The surface that the nanobody covered on its target, a Streptomyces natural product biosynthesis protein of the DUF6415 family, was mostly helical, with a short stretch of loop beside it. It was rich in glutamates, with small polar and aliphatic side chains among them. Every structure and binding outcome described here was predicted, and none was measured.

Target sequence: MDRPPAATLDLVQRVSIDAVTISETISQALSMGVTPLDLDALVELDEELREHIALLLPEACETARHLAPADADVHRLRTRLSGIDQEARLPLPRVVFLAHVQVQLLARDCQWLLARHTAEGGR

Starting nanobody: QVQLQESGGGLVQAGGSLRLTCALSERSISLYSMGWFRQPPGKEREFVASLSATGAYTHYTDSVKGRFTISRDNAENTLYLQMNSLKTEDTAVYYCAARRLPRRMREEDVDYWGQGTQVTVSS

Here is the predicted structure of the unmutated complex.
Amino acid sequence: MDRPPAATLDLVQRVSIDAVTISETISQALSMGVTPLDLDALVELDEELREHIALLLPEACETARHLAPADADVHRLRTRLSGIDQEARLPLPRVVFLAHVQVQLLARDCQWLLARHTAEGGR
Amino acid sequence: QVQLQESGGGLVQAGGSLRLTCALSERSISLYSMGWFRQPPGKEREFVASLSATGAYTHYTDSVKGRFTISRDNAENTLYLQMNSLKTEDTAVYYCAARRLPRRMREEDVDYWGQGTQVTVSS
């Protein structure tokens, strides 16, 4: 039985993702301290993070759909994916500190999605 | 390799309209942040408009707001720039641009450029 080695499976990624640039957006958002916070900077990060999530989330949901539904780990995975989708649909608050909180939440979701993408493609 | 081909340029009187078209090959347009830049005679290339990969976000340079509209047709794999109320200062070579990531469009980060189409606005 001539199956390709595990390294060949890494070449079957569905979407070309620039993980370096997505990581930079995440790092920008998570390292942003209380100053200098302004709404324009948060709007820019918000847009970029939502666009990154839109790239990553469908792949993660597709992968989860093919897993055994009775598995408790699969249930937790699907619950988290649903939560990420719901959070990404909420509009950015117009108050700077609330906008900052939202951007941090999106960044953590994006980070988690990227880590899953990398683990699935990197193995 | 992704290729971009602009068309729709030409000569038009001030106050007139043109619609630029950019055909993207090899990959789905929805994987990219897309944009238009222009290079007026004797000047550096400057940003005109961008459309995020999801289509949810558009950005315009101030001098074209209200006159130019960026849009796309995913089925045709085509980006458009509708230019209304044209002015002589809109005279330039217009370039289609694509960036692999869902990130704000900046000239230094563009991954793929078209060859350009000339727009000439006469008074």

Numbering runs sequentially along each chain rather than by an antibody scheme, and every replacement was in the binder. At the start, its CDR2 loop gathered around target E47 and E51, while CDR3 reached from target D18 and T21 across to E44. Each trial was built on the running best and compared with it.

## Trial 1: positions 57 and 104

The replacements were Y to N at position 57 and R to Y at position 104. Binder Y57 had rested against target E47 and E51, and R104 had formed salt bridges with target E44 and E47. The predicted effect on binding was strongly unfavorable. The variant could not be placed reliably, perhaps because it gave up both a broad ring and a positive charge beside the glutamates.

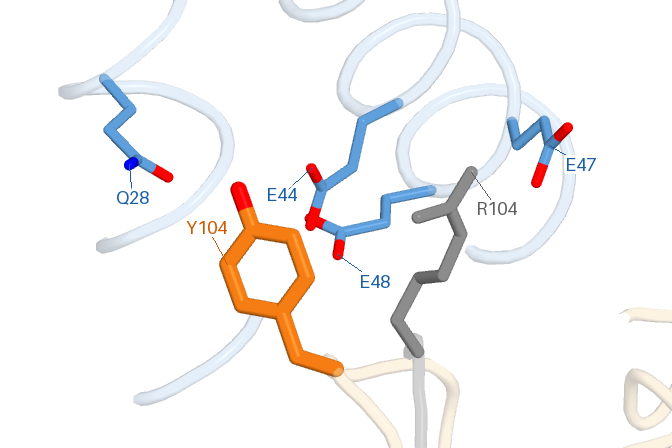
R to Y at position 104, laid onto the earlier pose near target E44, E47 and E48, with the old side chain gray, the new one orange and target residues blue. In every panel, a dashed line is a polar contact in that particular model; the discussion ignores those that don't recur across predictions.

## Trial 2: positions 54 and 104

T to L at position 54 accompanied R to I at position 104. The threonine had hydrogen-bonded to target E51, and the arginine had paired with target E44 and E47. The variant was predicted to bind far more loosely than the starting design. No dependable arrangement emerged. Neither aliphatic side chain can donate a hydrogen bond, which probably suited the carboxylates poorly.

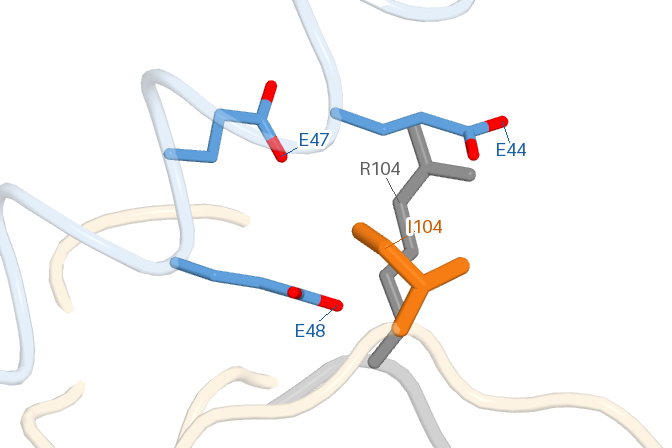
R to I at position 104, with target E44, E47 and E48.

## Trial 3: positions 102, 104 and 106

CDR3 received P to L at position 102 and R to F at positions 104 and 106. The proline had lain against target E51, H52 and L55, and both arginines had paired with target E44. In silico, affinity declined steeply. The binder's placement became uncertain, plausibly through the loss of two positive charges and the proline's restraint on the loop.

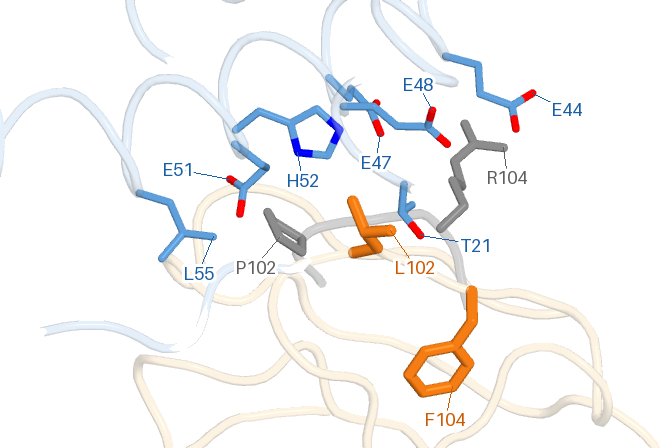
P to L at position 102 and R to F at position 104, laid onto the earlier pose near target E44, E47, H52 and L55.

## Trial 4: positions 101, 102 and 103

This trial combined L to Y at position 101, P to Y at position 102 and R to D at position 103. The leucine had touched target D18 and T21, the proline E51, H52 and L55, and the arginine T21, E24 and E48. With these replacements, the binder was expected to bind much worse. It found no settled position. The rings may have crowded the interface, while aspartate brought negative charge toward an acidic surface.

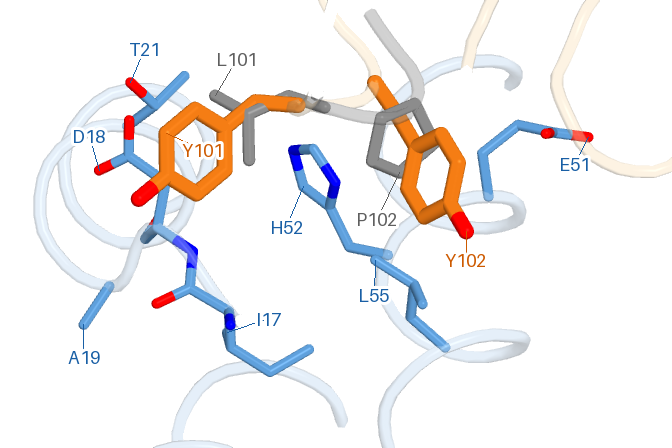
L to Y at position 101 and P to Y at position 102, laid onto the earlier pose near target D18, T21, H52 and L55.

## Trial 5: positions 53 and 101

A to I at position 53 came with L to S at position 101. The alanine's backbone had hydrogen-bonded to target E51, and the leucine had leaned on target D18 and T21. The modelled association was stronger, and this variant became the running best.

The binder shifted on the target. I53 kept the backbone bond and packed against target L55, while S101 only grazed the leucine's former partners. Binder T54 also reached L55, H59 packed against target E47, and P102 gained target T21 while losing E51. Better nonpolar cover of L55 may have helped, as may the room freed at position 101, but the two were not tested apart.

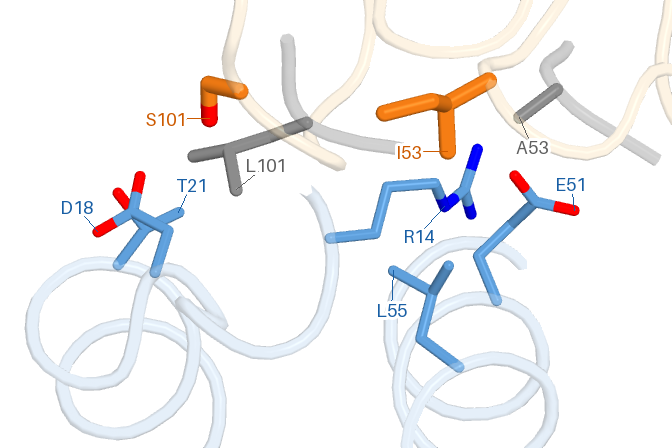
L to S at position 101 and A to I at position 53, with target D18, T21, E51 and L55.

## Trial 6: positions 31 and 99

The replacements were L to N at position 31, in CDR1, and R to S at position 99. The leucine had touched target R14, whereas the arginine had no lasting partner on the target. The complex was predicted to be tighter, and both replacements were carried forward.

N31 lay against target V15, and S99 made no persistent contact. Binder T54 gained target A54, and P102 exchanged target L55 for D18, while R103 lost a hydrogen bond to target Q28 and a salt bridge with E48. These mixed changes did not clearly explain the gain.

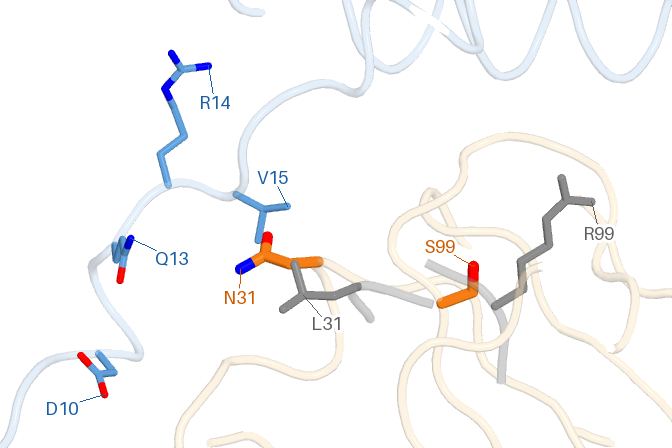
L to N at position 31 and R to S at position 99, with target R14 and V15.

## Trial 7: positions 53 and 57

I to L at position 53 was paired with Y to H at position 57. The isoleucine had touched target L55 and bonded through its backbone to E51, and the tyrosine had covered target E47 and E51. The computed effect on binding was unfavorable.

L53 retained the backbone bond but lost L55. H57 stayed against E47 and hydrogen-bonded to E51 instead of packing on it. The new bond apparently did not make up for the lost packing, suggesting that shape mattered even between isomers such as leucine and isoleucine.

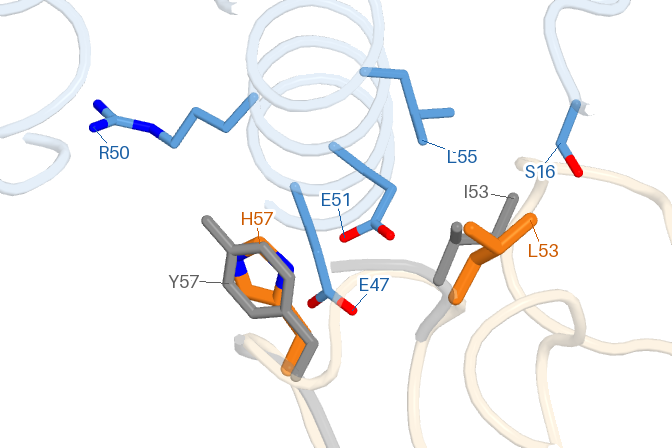
Y to H at position 57 and I to L at position 53, with target E47, E51 and L55.

## Trial 8: positions 54, 100 and 103

This variant carried T to R at position 54, R to Y at position 100 and R to N at position 103. T54 had bonded to target E51 and touched A54 and L55. R100 had brushed target D18, and R103 had lain along target T21 and E48 while pairing with E24. Binding was predicted to be far looser than in the running best. The complex had no well-defined geometry. Arginine may have been too long for the threonine's niche, and asparagine could not supply the lost salt bridge.

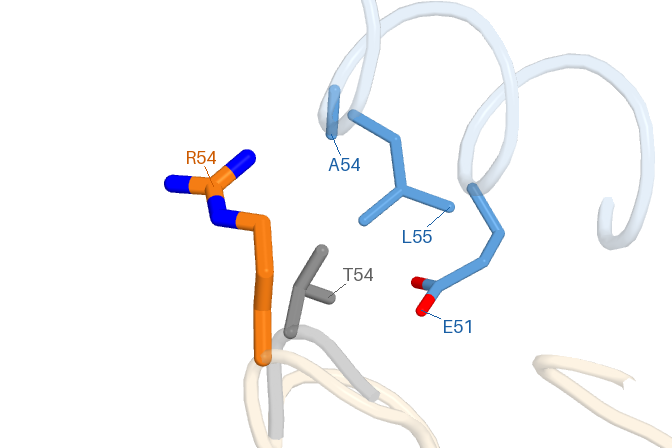
T to R at position 54, laid onto the earlier pose near target E51, A54 and L55.

## Trial 9: positions 52 and 101

S to T at position 52 joined S to D at position 101. The first serine had hydrogen-bonded to target E51, and the second had skimmed target D18 and T21. Computed affinity fell sharply. No trustworthy placement was found. The added methyl group may have disturbed the bond to E51, or the aspartate may have been repelled by D18.

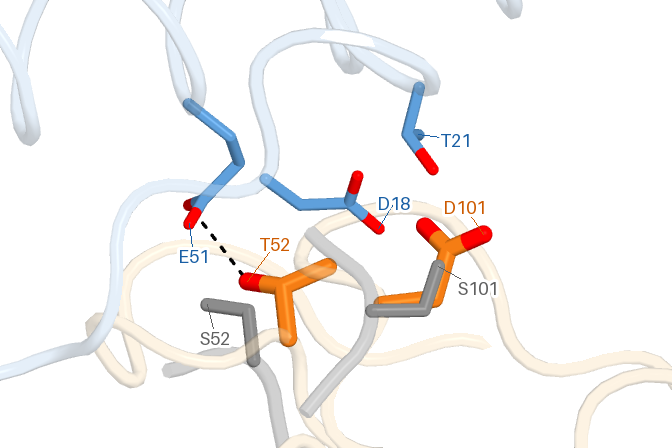
S to T at position 52 and S to D at position 101, with target D18, T21 and E51.

## Trial 10: positions 57 and 102

Y to L at position 57 was made with P to L at position 102. The tyrosine had covered target E47 and E51, and the proline had nestled against target D18, T21 and H52. The resulting binder was expected to bind much worse. Its orientation was unresolved. Leucine offers neither a flat aromatic face nor a constrained backbone, so general hydrophobicity was probably not enough.

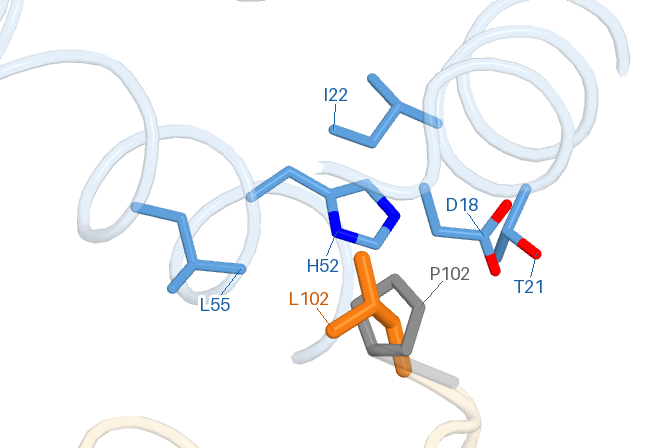
P to L at position 102, with target D18, T21, H52 and L55.

## Trial 11: positions 53, 102 and 103

The replacements were I to E at position 53, P to D at position 102 and R to L at position 103. I53 had met target E51 and L55, P102 target D18, T21 and H52, and R103 target T21, E24 and E48. The modelled association was much weaker than in the running best. No convincing complex formed, plausibly because adding two acids and removing an arginine worked against the target's negative charge.

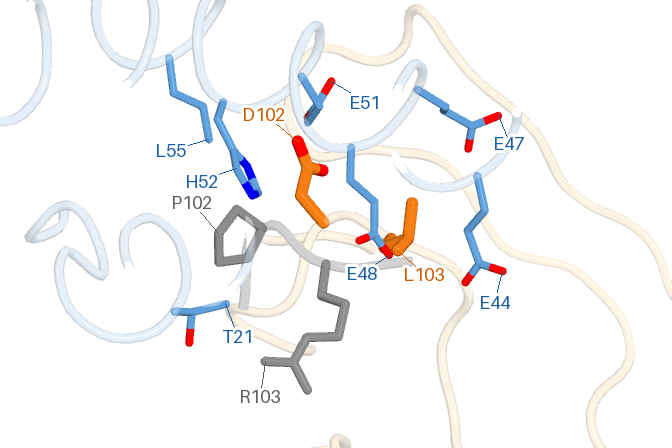
P to D at position 102 and R to L at position 103, laid onto the earlier pose near target T21, E48 and H52.

## Trial 12: positions 26 and 103

E to V at position 26 accompanied R to F at position 103. The glutamate had made no regular target contact, while the arginine had touched target T21 and E48 and paired with E24. The predicted complex was far weaker. The binder could not be positioned with confidence. Losing the flexible cation at the interface was the likelier cause, although an indirect effect of the valine could not be excluded.

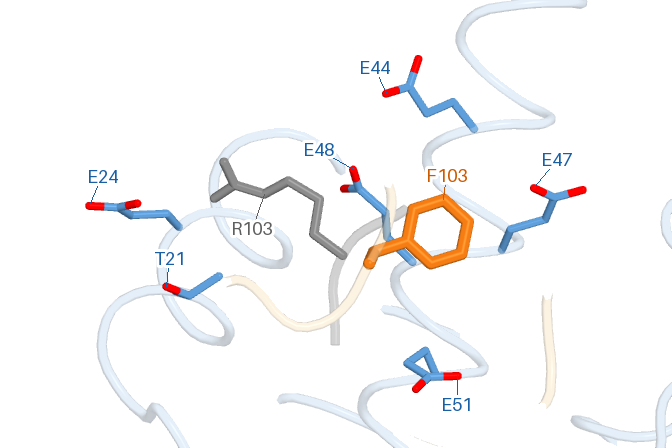
R to F at position 103, with target T21, E24 and E48.

## Trial 13: positions 26, 59 and 104

This trial joined E to N at position 26, H to R at position 59 and R to Y at position 104. E26 had no stable partner on the target, and H59 had hydrogen-bonded to target E47. R104 had a salt bridge with E47 and a backbone bond to target E48. The predicted effect on binding was unfavorable.

N26 remained out of contact, while R59 touched target E44 and paired with E47. Y104 packed against E47 and E48, hydrogen-bonded to E47 and kept the backbone bond. Binder R103 regained its bonds to target Q28 and E48, but T54 lost target A54. Tyrosine could therefore be accommodated, though the new contacts perhaps did not repay the loss of charge at position 104.

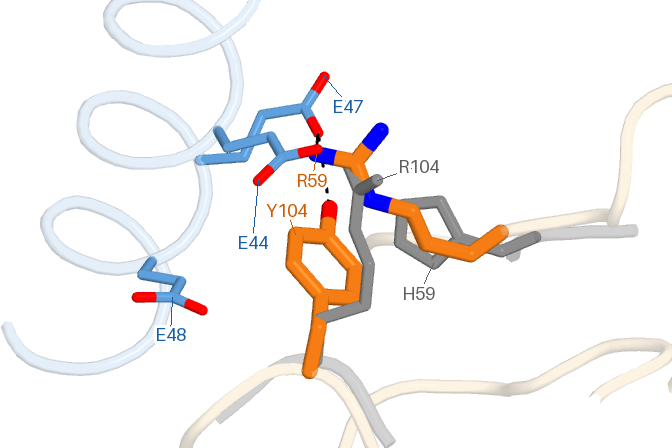
R to Y at position 104 and H to R at position 59, with target E44, E47 and E48.

## Trial 14: positions 28, 31 and 103

S to F at position 28 came with N to Y at position 31 and R to K at position 103. The serine had no consistent target contact, the asparagine had touched target V15, and the arginine had engaged target T21, E24 and E48. Predicted binding was about indistinguishable from the running best, which stayed in place.

In a shifted pose, F28 reached target R3 and L9, Y31 kept V15, and binder T54 lost target A54. K103 still lay along T21 and E48 but lacked the salt bridge to E24. A long, positive side chain may have preserved enough of arginine's role, or the new CDR1 packing may have offset a loss.

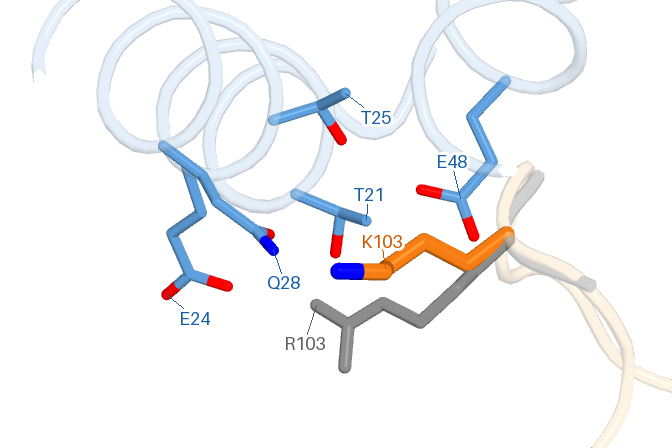
R to K at position 103, with target T21, E24 and E48.

## Trial 15: positions 30, 56 and 59

The replacements were S to N at position 30, A to I at position 56 and H to R at position 59. The serine had made no enduring target contact, the alanine had grazed target E51, and the histidine had packed against and bonded to target E47. In silico, affinity improved, and all three were carried into a new running best.

N30 only brushed target L11, I56 lightly met target A54, and R59 held no steady contact. Elsewhere, binder R103 gained a salt bridge with target E48, and R104 packed against that same glutamate. The benefit may have been indirect, through better seating of CDR3 or added positive charge. No single replacement could be credited, and R59 had also appeared in the weaker prediction of trial 13.

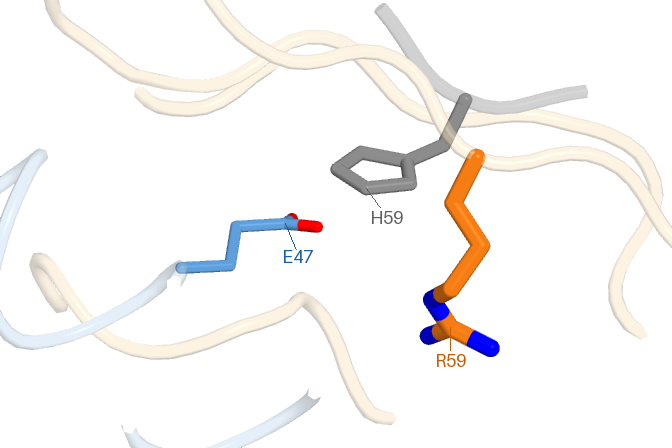
H to R at position 59, with target E47.

## Trial 16: positions 57 and 104

Y to D at position 57 was combined with R to H at position 104. The tyrosine had spanned target E47, R50 and E51, and the arginine had paired with target E44 and E47 and bonded through its backbone to E48. The binder was now expected to bind much worse. No reliable binding mode remained. Aspartate probably faced repulsion from the glutamates, and histidine, short and mostly neutral, was unlikely to bridge them.

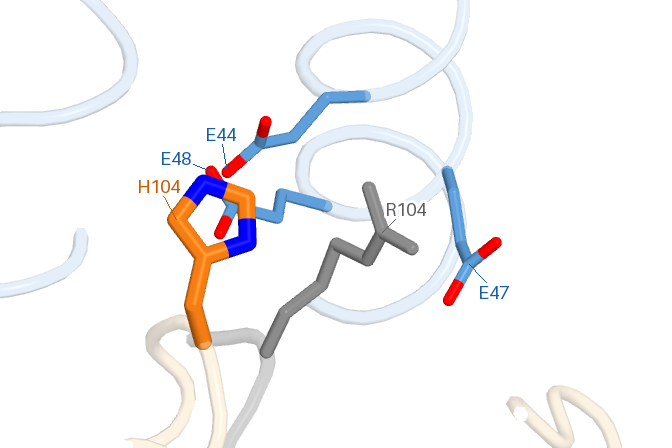
R to H at position 104, laid onto the earlier pose near target E44, E47 and E48.

## Trial 17: positions 52, 56 and 102

This variant had S to R at position 52, I to F at position 56 and P to N at position 102. S52 had bonded to target E51, I56 had skimmed target A54, and P102 had fitted against target D18, T21 and H52. The computed association was much weaker. The model settled on no clear placement. Extra positive charge evidently did not suffice, perhaps because CDR2 became crowded or CDR3 lost its shape.

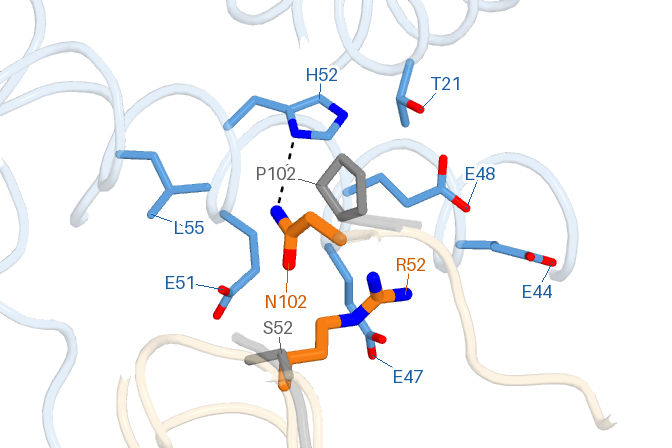
P to N at position 102 and S to R at position 52, with target T21, E51 and H52.

## Trial 18: positions 100 and 103

R to Y at position 100 was paired with R to N at position 103. R100 had no sustained target contact, whereas R103 had lain against target T21 and formed a salt bridge with E48. The complex was predicted to be far weaker. Its geometry was again uncertain, as in trial 8, showing that this pair could undo the prediction with T54 intact. The loss of R103 was the more direct explanation, though R100 may have supplied charge or loop support.

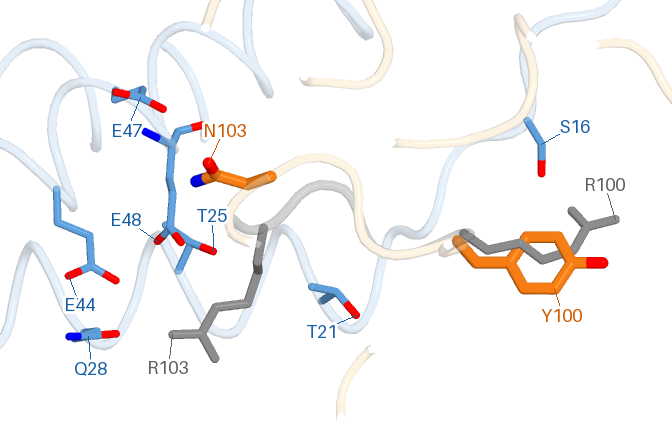
R to N at position 103 and R to Y at position 100, laid onto the earlier pose near target T21, E44 and E48.

## The overall best design

The best design came from trial 15 and included the replacements of trials 5 and 6. It was predicted to bind far better than the start, with a confidently modelled interface.

Final nanobody: QVQLQESGGGLVQAGGSLRLTCALSERSINNYSMGWFRQPPGKEREFVASLSITGIYTRYTDSVKGRFTISRDNAENTLYLQMNSLKTEDTAVYYCAASRSPRRMREEDVDYWGQGTQVTVSS

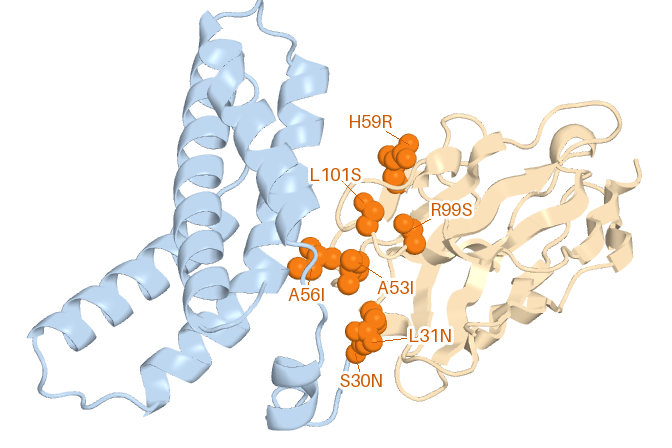
The whole final complex, with the target pale blue, the binder pale orange and side chains that differ from the start as orange spheres.

The predictions favored a binder that met the target's acidic helix with well-placed hydrogen bonds and positive charge. In CDR2, this meant small hydroxyl side chains at positions 52 and 54 for target E51, isoleucine at 53 against target L55, and tyrosine at 57 across target E47, R50 and E51. In CDR3, it meant proline at 102 against target D18, T21 and H52, a long cation at 103 beside target E48, and arginine at 104 bridging target E44 and E47. A small, neutral serine at 101 was compatible with this arrangement.

Because replacements always came in groups, these preferences remain inferences. The predictions argued against adding acids at the interface, putting bulky residues at 52 or 54, giving up the tyrosine at 57 or the proline at 102, and removing the positive charge at 103 or 104.